Student: The target is a Knr4/Smi1-like domain-containing protein from Bacteroidota, possibly just one domain of it. Its sequence is: MKVNEVIDLIKSTYPDSWFKEVNQEWIKEIESKYSELPKNLKTLYNQLGYGGIGPSHYAIHVLMEPEEIYDPLTAKELAGKLIVGDDFAGCCYAYDTQDNWQFGYIEHTGEFESLEGVYSDFIDFLRALATNEKE

The starting binder is a nanobody: QVQLQESGGGLVQAGGSLRLSCAASGRTDSIYSMGWFRQAPGKEREFVAAISWKGGNTNYADSVKGRFTISRDNAKNTVYLQMNSLKPEDTAVYYCAAEVFSGRGGLEIYWGQGTQVTVSS

Co-folded model of the target and the binder:
């Protein structure tokens, strides 16, 4: 499913979702510090933005650094994992910029686990979320 | 920065009702949603109910659907949880939560200090 089709599905399924424009200077800082974003992720930020999908259901974040979310010791263990989503149940969804932007999640214990073979990327996860197929 | 003040907790018999309130103060202009989580002894904190600020859409945990109702008063930056048909299993500390847009590109969660709800059999 294309990024624009997933965006349309999110908006139709969660009609009071609320998104703000992504600051492009932040994207430039991330690409300078790490590397170029995956194209689908960049398209998502350009066409949708960041914000909430339903009330306390899911959040789309703009590549938050672990220091913004976790205690200092946990954040150090998660260096290079950039957070793109939050399920409000103790897990964050992230890309590992030090392993070819592999998509995965961070458990409440602070351990990163790959979702390779489960979801192709964050957009595929959002498609599953919007179709009630995520697990 | 957002501060949350809960009220309305207490002791109630099974089958009874309680109404929780939570008022937000501080930088409330970017609130995306407010809601309630609860934590029973020996269990992890779990979602109860939430309401979006923009459209007023609601989200409920399955365990409370049909018994609990969340509502809001945007002028007072306040959310309410009407809890009916209470069961001993609803006994927990109830935490107010607010999702607020950050200027850095995310939603931040702010938590209240919690209010005890005890349902006796």
């Amino acid at each position: 499913m294309k990024v624009n089709e997933v965006i349309d599905l999110i908006k139709s399924t969660y009609p009071d979702s609320w998104f703000k424009e992504v600051n492009q200077e932040w994207i430039k800082e991330i690409e300078s510090k790490y590397s170029e974003l995956p194209k689908n992720l960049k398209t998502l930020y350009n066409q949708l933005g960041y914000g909430g999908i339903g009330p306390s259901h899911y959040a789309i974040h703009v590549l938050m650094e672990p220091e913004e979310i976790y205690d200092p010791l946990t954040a150090k263990e998660l260096a290079g994992k950039l957070i793109v989503g939050d399920d409000f149940a103790g897990c964050c969804y992230a890309y590992d910029t030090q392993d070819n932007w592999q998509f995965g999640y961070i458990e409440h214990t602070g351990e990163f686990e790959s979702l390779e073979g489960v979801y192709s990327d964050f957009i595929d996860f959002l498609r599953a979320l919007a179709t009630n197929e995520k697990e | 920065q957002v501060q949350l003040q809960e009220s309305g907790g207490g002791l109630v018999q099974a089958g009874g009702s309680l109404r929780l309130s939570c008022a937000a103060s501080g930088r409330t202009d970017s609130i995306y949603s407010m809601g309630w989580f609860r934590q029973a002894p020996g269990k992890e904190r779990e979602f109860v109910a939430a309401i979006s600020w923009k459209g007023g859409n609601t989200n409920y945990a399955d365990s409370v659907k049909g018994r609990f109702t969340i509502s809001r008063d945007n002028a007072k930056n306040t959310v309410y949880l009407q809890m009916n048909s209470l069961k001993p299993e609803d006994t927990a500390v109830y935490y107010c939560a607010a999702e607020v847009f950050s200027g850095r590109g995310g939603l931040e969660i702010y938590w209240g200090q919690g209010t005890q709800v005890t349902v006796s059999s």

Where on the target does it sit?

Tutor: Over strands carrying W18, K20, Y50, G51, G52, A59 and H61, and loops carrying D16, G54, P55, S56 and F88. Numbering runs sequentially along each chain, with no antibody scheme. Every structure and outcome here is a computed prediction rather than a measurement.

Student: True or false: relative to the starting design, S52N would favor binding to the target.

Tutor: True, in the prediction. In CDR2, serine hydrogen-bonds to the target's D16 and rests against P55. Asparagine bonds to the D16 backbone and packs against both residues, so its longer side chain may fit this edge of the site better. S52N is carried forward.

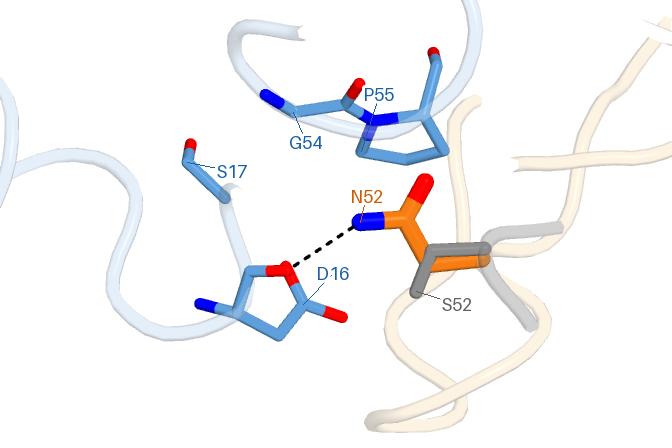
S52N with target D16, S17, G54 and P55, showing the old side chain in gray, the new one in orange and target residues in blue. Here and below, any dashes link polar atoms that lie close in one sampled model; only those that persist from model to model count as bonds in the text.

Student: Quick question: does S33G make the binder bind the target better?

Tutor: No, predicted binding stays about the same. This CDR1 serine hydrogen-bonds to the target's S56, while glycine makes no lasting contact. That bond seems to be worth little, and the running best keeps its serine.

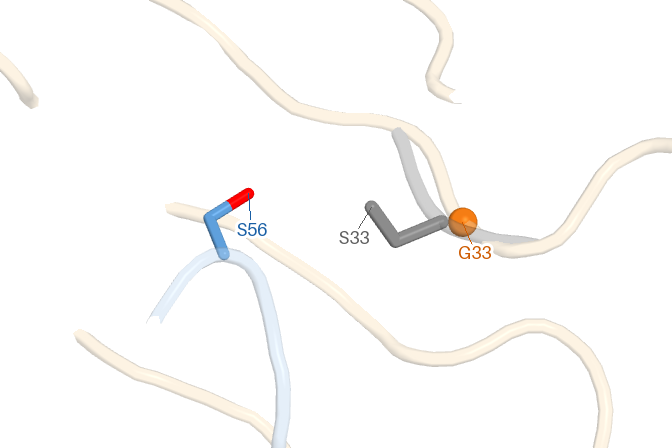
S33G beside target S56.

Student: Weaker or stronger: the binder with Y32T?

Tutor: Much weaker, as modelled. Y32, in CDR1, lies against the target's S17, W18, G52 and G54 and hydrogen-bonds to the backbone of both glycines. The variant cannot be placed reliably, so its contacts are unknown, but threonine is probably too short to cover that patch.

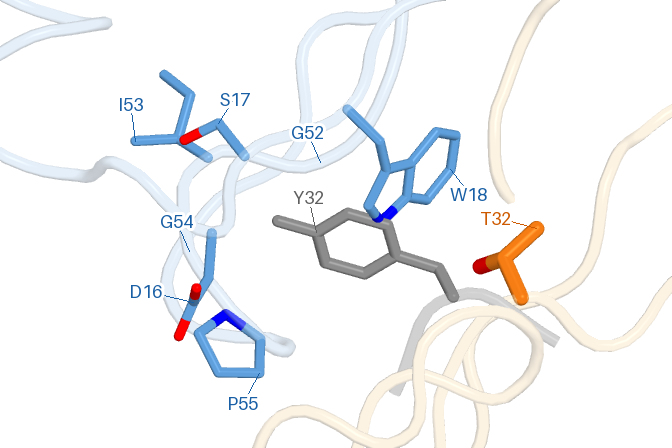
Y32T with target D16 to W18 and G52 to P55.

Student: True or false: E99L would boost the binder's affinity for the target.

Tutor: True, predicted affinity goes up. The CDR3 glutamate hydrogen-bonds to the target's S56 and touches F88. Leucine keeps only the F88 contact, while the binder's N59 now bonds to target S56 and its S33 to the target's P55 backbone. A nonpolar side chain plausibly suits the aromatic ring better than a charge that must shed water. Binder N52 loses its bond to the D16 backbone, yet E99L joins the running best.

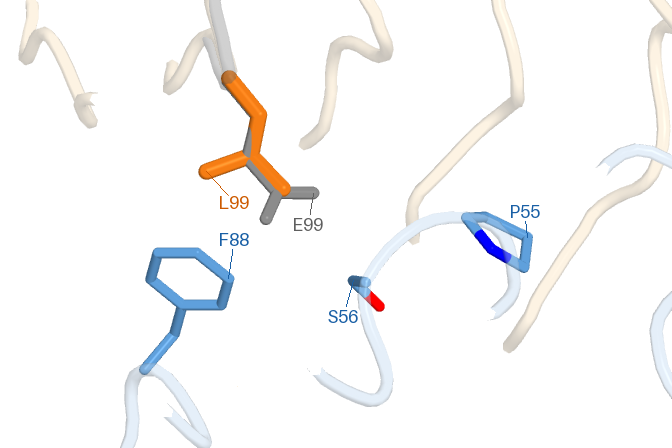
E99L with target P55, S56 and F88.

Student: True or false: relative to the running best, Y32M would favor binding.

Tutor: False; it is predicted to disfavor binding strongly. Methionine still meets the target's W18 and G52, but loses S17, G54 and the hydrogen bonds to the glycine backbones. Hydrophobic bulk alone appears insufficient here.

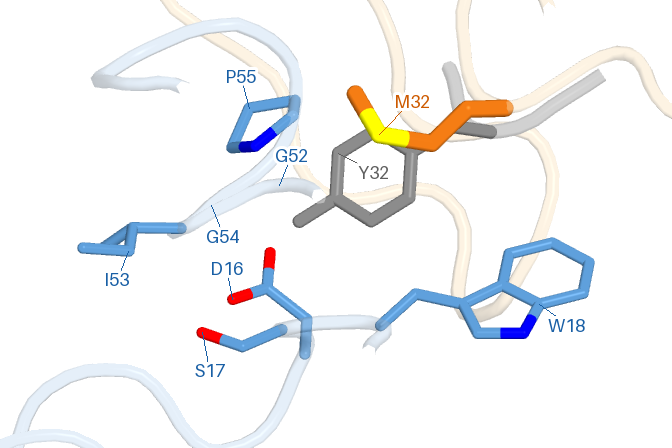
Y32M with target D16 to W18 and G52 to P55.

Student: Does F101S make the binder bind better?

Tutor: No, it binds far worse in the prediction. The ring of F101, in CDR3, spans the target's W18, K20, Y50 and G51, whereas serine reaches only K20. Losing that broad, largely nonpolar contact is the likely cost.

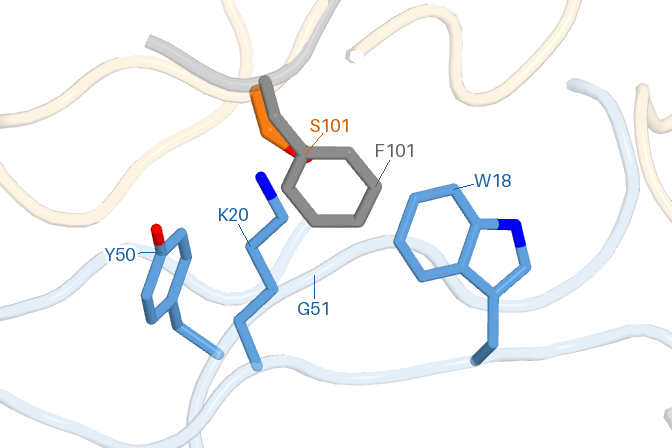
F101S with target W18, K20, Y50 and G51.

Student: Weaker or stronger: the binder with L107F?

Tutor: Far weaker, by prediction. This CDR3 leucine sits on the target's G51 and A59, and its backbone hydrogen-bonds to H61. Phenylalanine adds contact with target G52 but loses that bond. Glycine and alanine have little side chain to move aside, so the larger, rigid ring may prop the loop out of position.

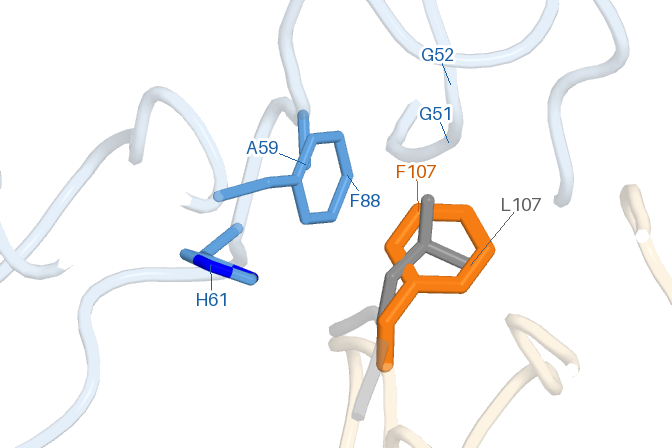
L107F with target G51, G52, A59, H61 and F88.

Student: True or false: Y32G would boost affinity.

Tutor: False; computed affinity drops sharply. Glycine only grazes the target's W18, and the tyrosine's hydrogen bonds are gone. The binder's S33 and L99 pick up contact with W18, apparently without making up for the missing ring, while its F47 and K54 lose their packing on target S56 and W18, respectively.

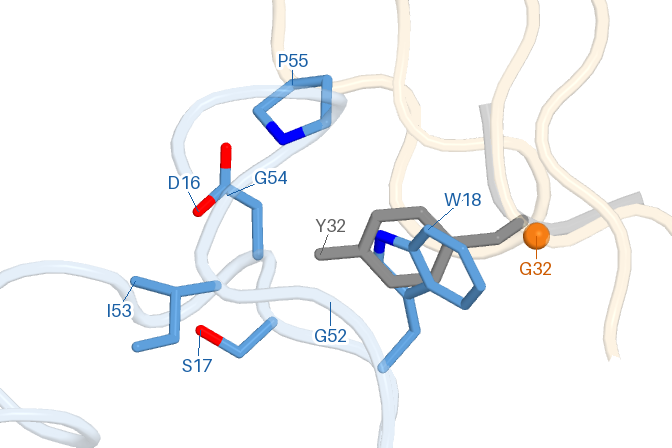
Y32G with target D16 to W18 and G52 to P55.

Student: True or false: relative to the running best, F101E/S102I would favor binding.

Tutor: False; the pair is expected to disfavor binding heavily. Glutamate forms a salt bridge with the target's K20 and a hydrogen bond to Y50, but gives up W18 and G51. Isoleucine reaches target M64, where serine had no stable contact. The nanobody also shifts, and its Y32 lets go of target G54. This variant alone cannot divide the blame between the mutations.

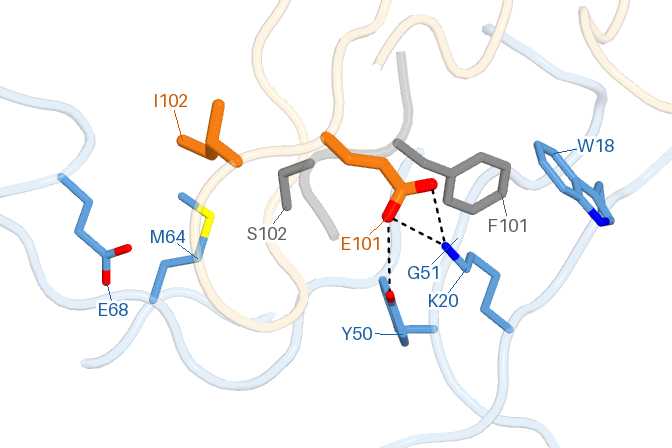
F101E/S102I with target W18, K20, Y50, G51, M64 and E68.

Student: Does F101E alone make it bind better?

Tutor: No, modelled binding is far worse. The ring's packing gives way to just a salt bridge with the target's K20, and the nanobody again shifts, with its Y32 no longer packing against target G54. F101E therefore suffices for a large loss. A charge pair, which competes with water, seems a poor trade for the aromatic contact.

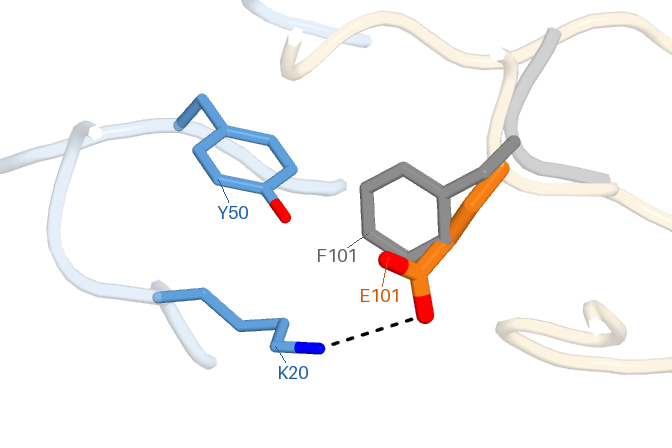
F101E with target K20 and Y50, the old binder laid onto the new pose.

Student: Weaker or stronger: the binder with N57S/G106N?

Tutor: Stronger, as predicted. In CDR2, serine keeps asparagine's packing and backbone hydrogen bond with the target's D16, and adds a side-chain bond, a natural role for a hydroxyl beside a carboxylate. In CDR3, glycine only skims target Y50 and H61, while asparagine settles against H61 and M64. Either mutation or both could be responsible, and both enter the running best.

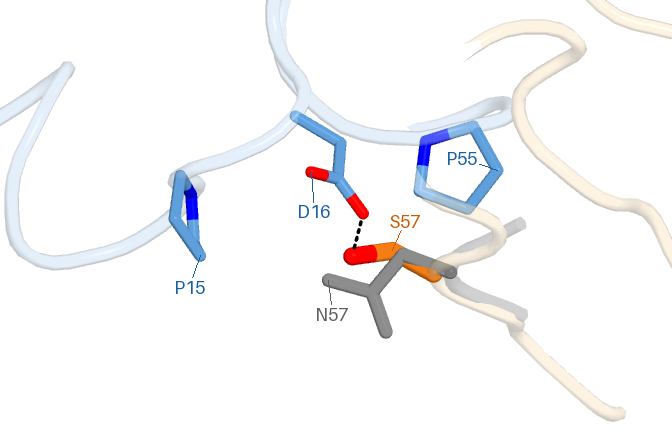
N57S with target P15, D16 and P55.

Student: True or false: Y32F/L107F would boost affinity.

Tutor: False; predicted affinity falls steeply. F32 still covers the target's W18, G52 and G54, but loses S17 and, lacking a hydroxyl, the bonds to the glycine backbones. F107 touches target G52 and H61 as well as G51 and A59. Since L107F is very damaging by itself in an earlier variant, the price of removing the hydroxyl remains unclear.

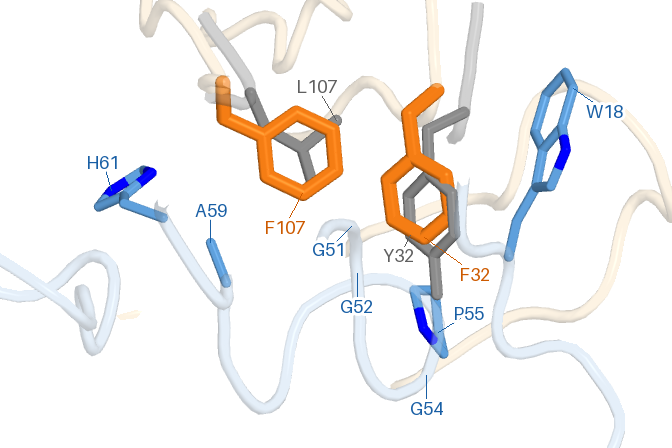
Y32F/L107F with target W18, G51, G52, G54, P55, A59 and H61.

Student: True or false: F101E would favor binding now that the running best carries N57S/G106N.

Tutor: False; it still disfavors binding in the prediction, though less severely. Glutamate now packs against the target's W18, K20 and Y50 and hydrogen-bonds to Y50, which may soften the loss. Contact with target G51 disappears, as does the salt bridge between binder R104 and target E68.

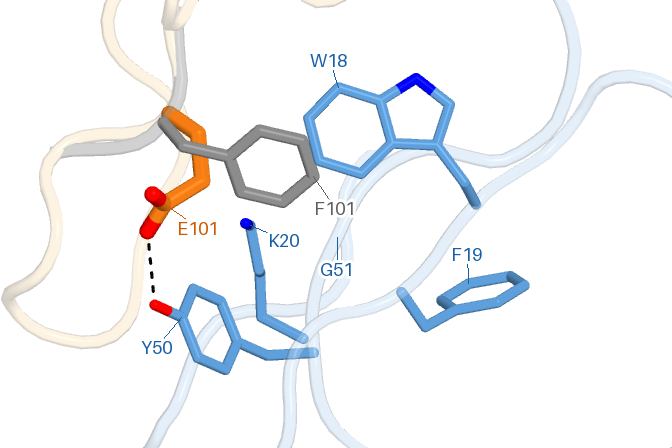
F101E with target W18, F19, K20, Y50 and G51.

Student: Quick question: does I51R improve binding?

Tutor: No, computed binding stays about the same. Both isoleucine and arginine at this CDR2 position merely brush the target's P55, which probably explains why so large a chemical change is tolerated. Binder N52 regains its bond to the target's D16 backbone without evident benefit, and the mutation is not kept.

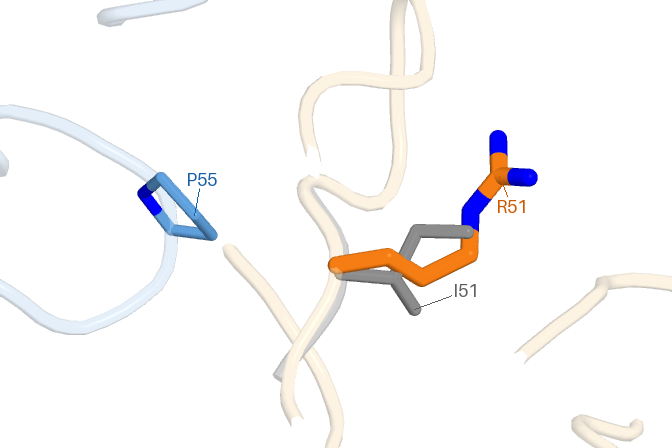
I51R beside target P55.

Student: Weaker or stronger: the binder with D29G?

Tutor: Neither, as modelled. The CDR1 aspartate hardly reaches the target's W18, and glycine has no consistent contact. There seems to be little to lose here, and the running best is unchanged.

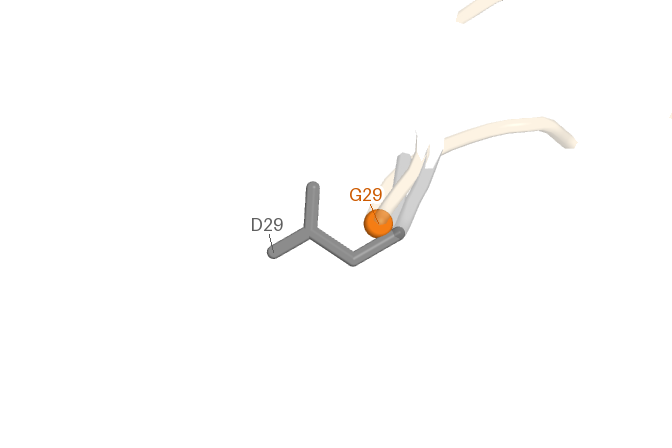
D29G, with no target residue close enough to draw.

Student: True or false: Y32R would boost affinity.

Tutor: False; expected affinity goes far down. Arginine keeps hydrogen bonds to the backbones of target G52 and G54 and lies against W18 and G52, but no longer packs with S17 or G54. The binder's N52 and G56 also lose packing and a backbone bond, respectively, with target D16. Reproducing tyrosine's hydrogen bonds is apparently not enough; its flat, neutral ring probably matters too.

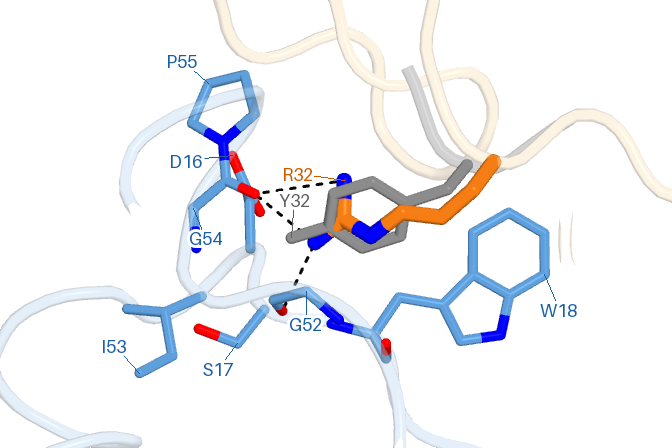
Y32R with target D16 to W18 and G52 to P55.

Student: True or false: relative to the running best, F101Y would favor binding.

Tutor: False; predicted binding is essentially unaffected. Tyrosine preserves the packing on target W18, K20, Y50 and G51 and adds hydrogen bonds to the W18 and G52 backbones. Those bonds may only repay the cost of taking the hydroxyl out of water. Phenylalanine stays.

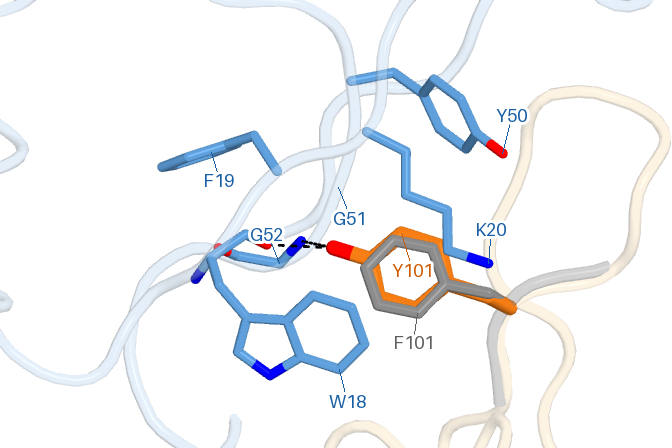
F101Y with target W18 to K20 and Y50 to G52.

Student: Does N59F make the binder bind better?

Tutor: No, modelled binding is about level. This CDR2 asparagine rests on the target's P55 and H57 and hydrogen-bonds to S56. Phenylalanine keeps the packing without the bond, so either the bond matters little or the ring compensates. The mutation is left out.

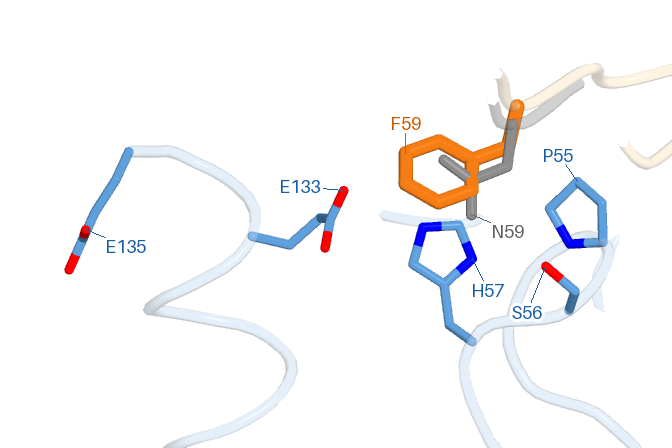
N59F with target P55, S56, H57, E133 and E135.

Student: Which design is best overall?

Tutor: The one carrying S52N/N57S/E99L/G106N. It is predicted to bind far better than the start, and its interface is modelled with confidence. Its sequence is: QVQLQESGGGLVQAGGSLRLSCAASGRTDSIYSMGWFRQAPGKEREFVAAINWKGGSTNYADSVKGRFTISRDNAKNTVYLQMNSLKPEDTAVYYCAALVFSGRGNLEIYWGQGTQVTVSS

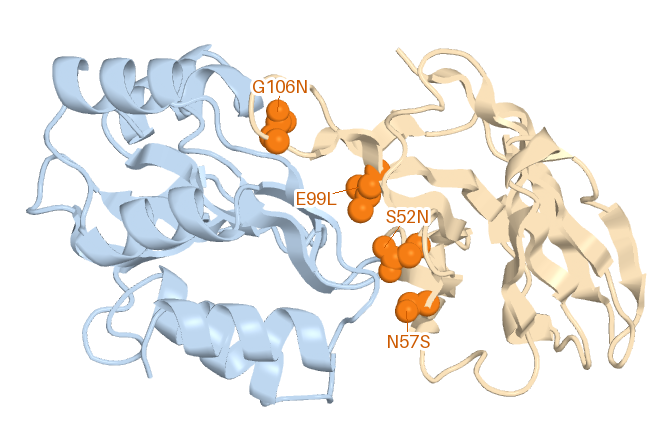
The whole final complex, with the target pale blue, the binder pale orange and the side chains that differ from the start as orange spheres.

Student: What does this target want from a binder?

Tutor: The predictions favor close packing over the target's W18 and its glycine-rich stretch from Y50 to G54. At binder position 32 they favor tyrosine, which supplies both a ring and hydrogen bonds to the target's backbone. At 101 they favor an aromatic ring, either phenylalanine or tyrosine, and at 107 leucine over the bulkier phenylalanine.

Around that core, they favor leucine at 99 against target F88 and asparagine at 52 against target D16 and P55. Serine at 57 and asparagine at 106 are favored as a pair, the first facing target D16 and the second H61 and M64. Binder positions 29, 33, 51 and 59 accept the mutations tried without predicted gain.

The changes to avoid are small or flexible replacements for Y32, serine or glutamate at 101, and phenylalanine at 107. In these predictions, a salt bridge or hydrogen bond does not make up for losing a well-fitted ring.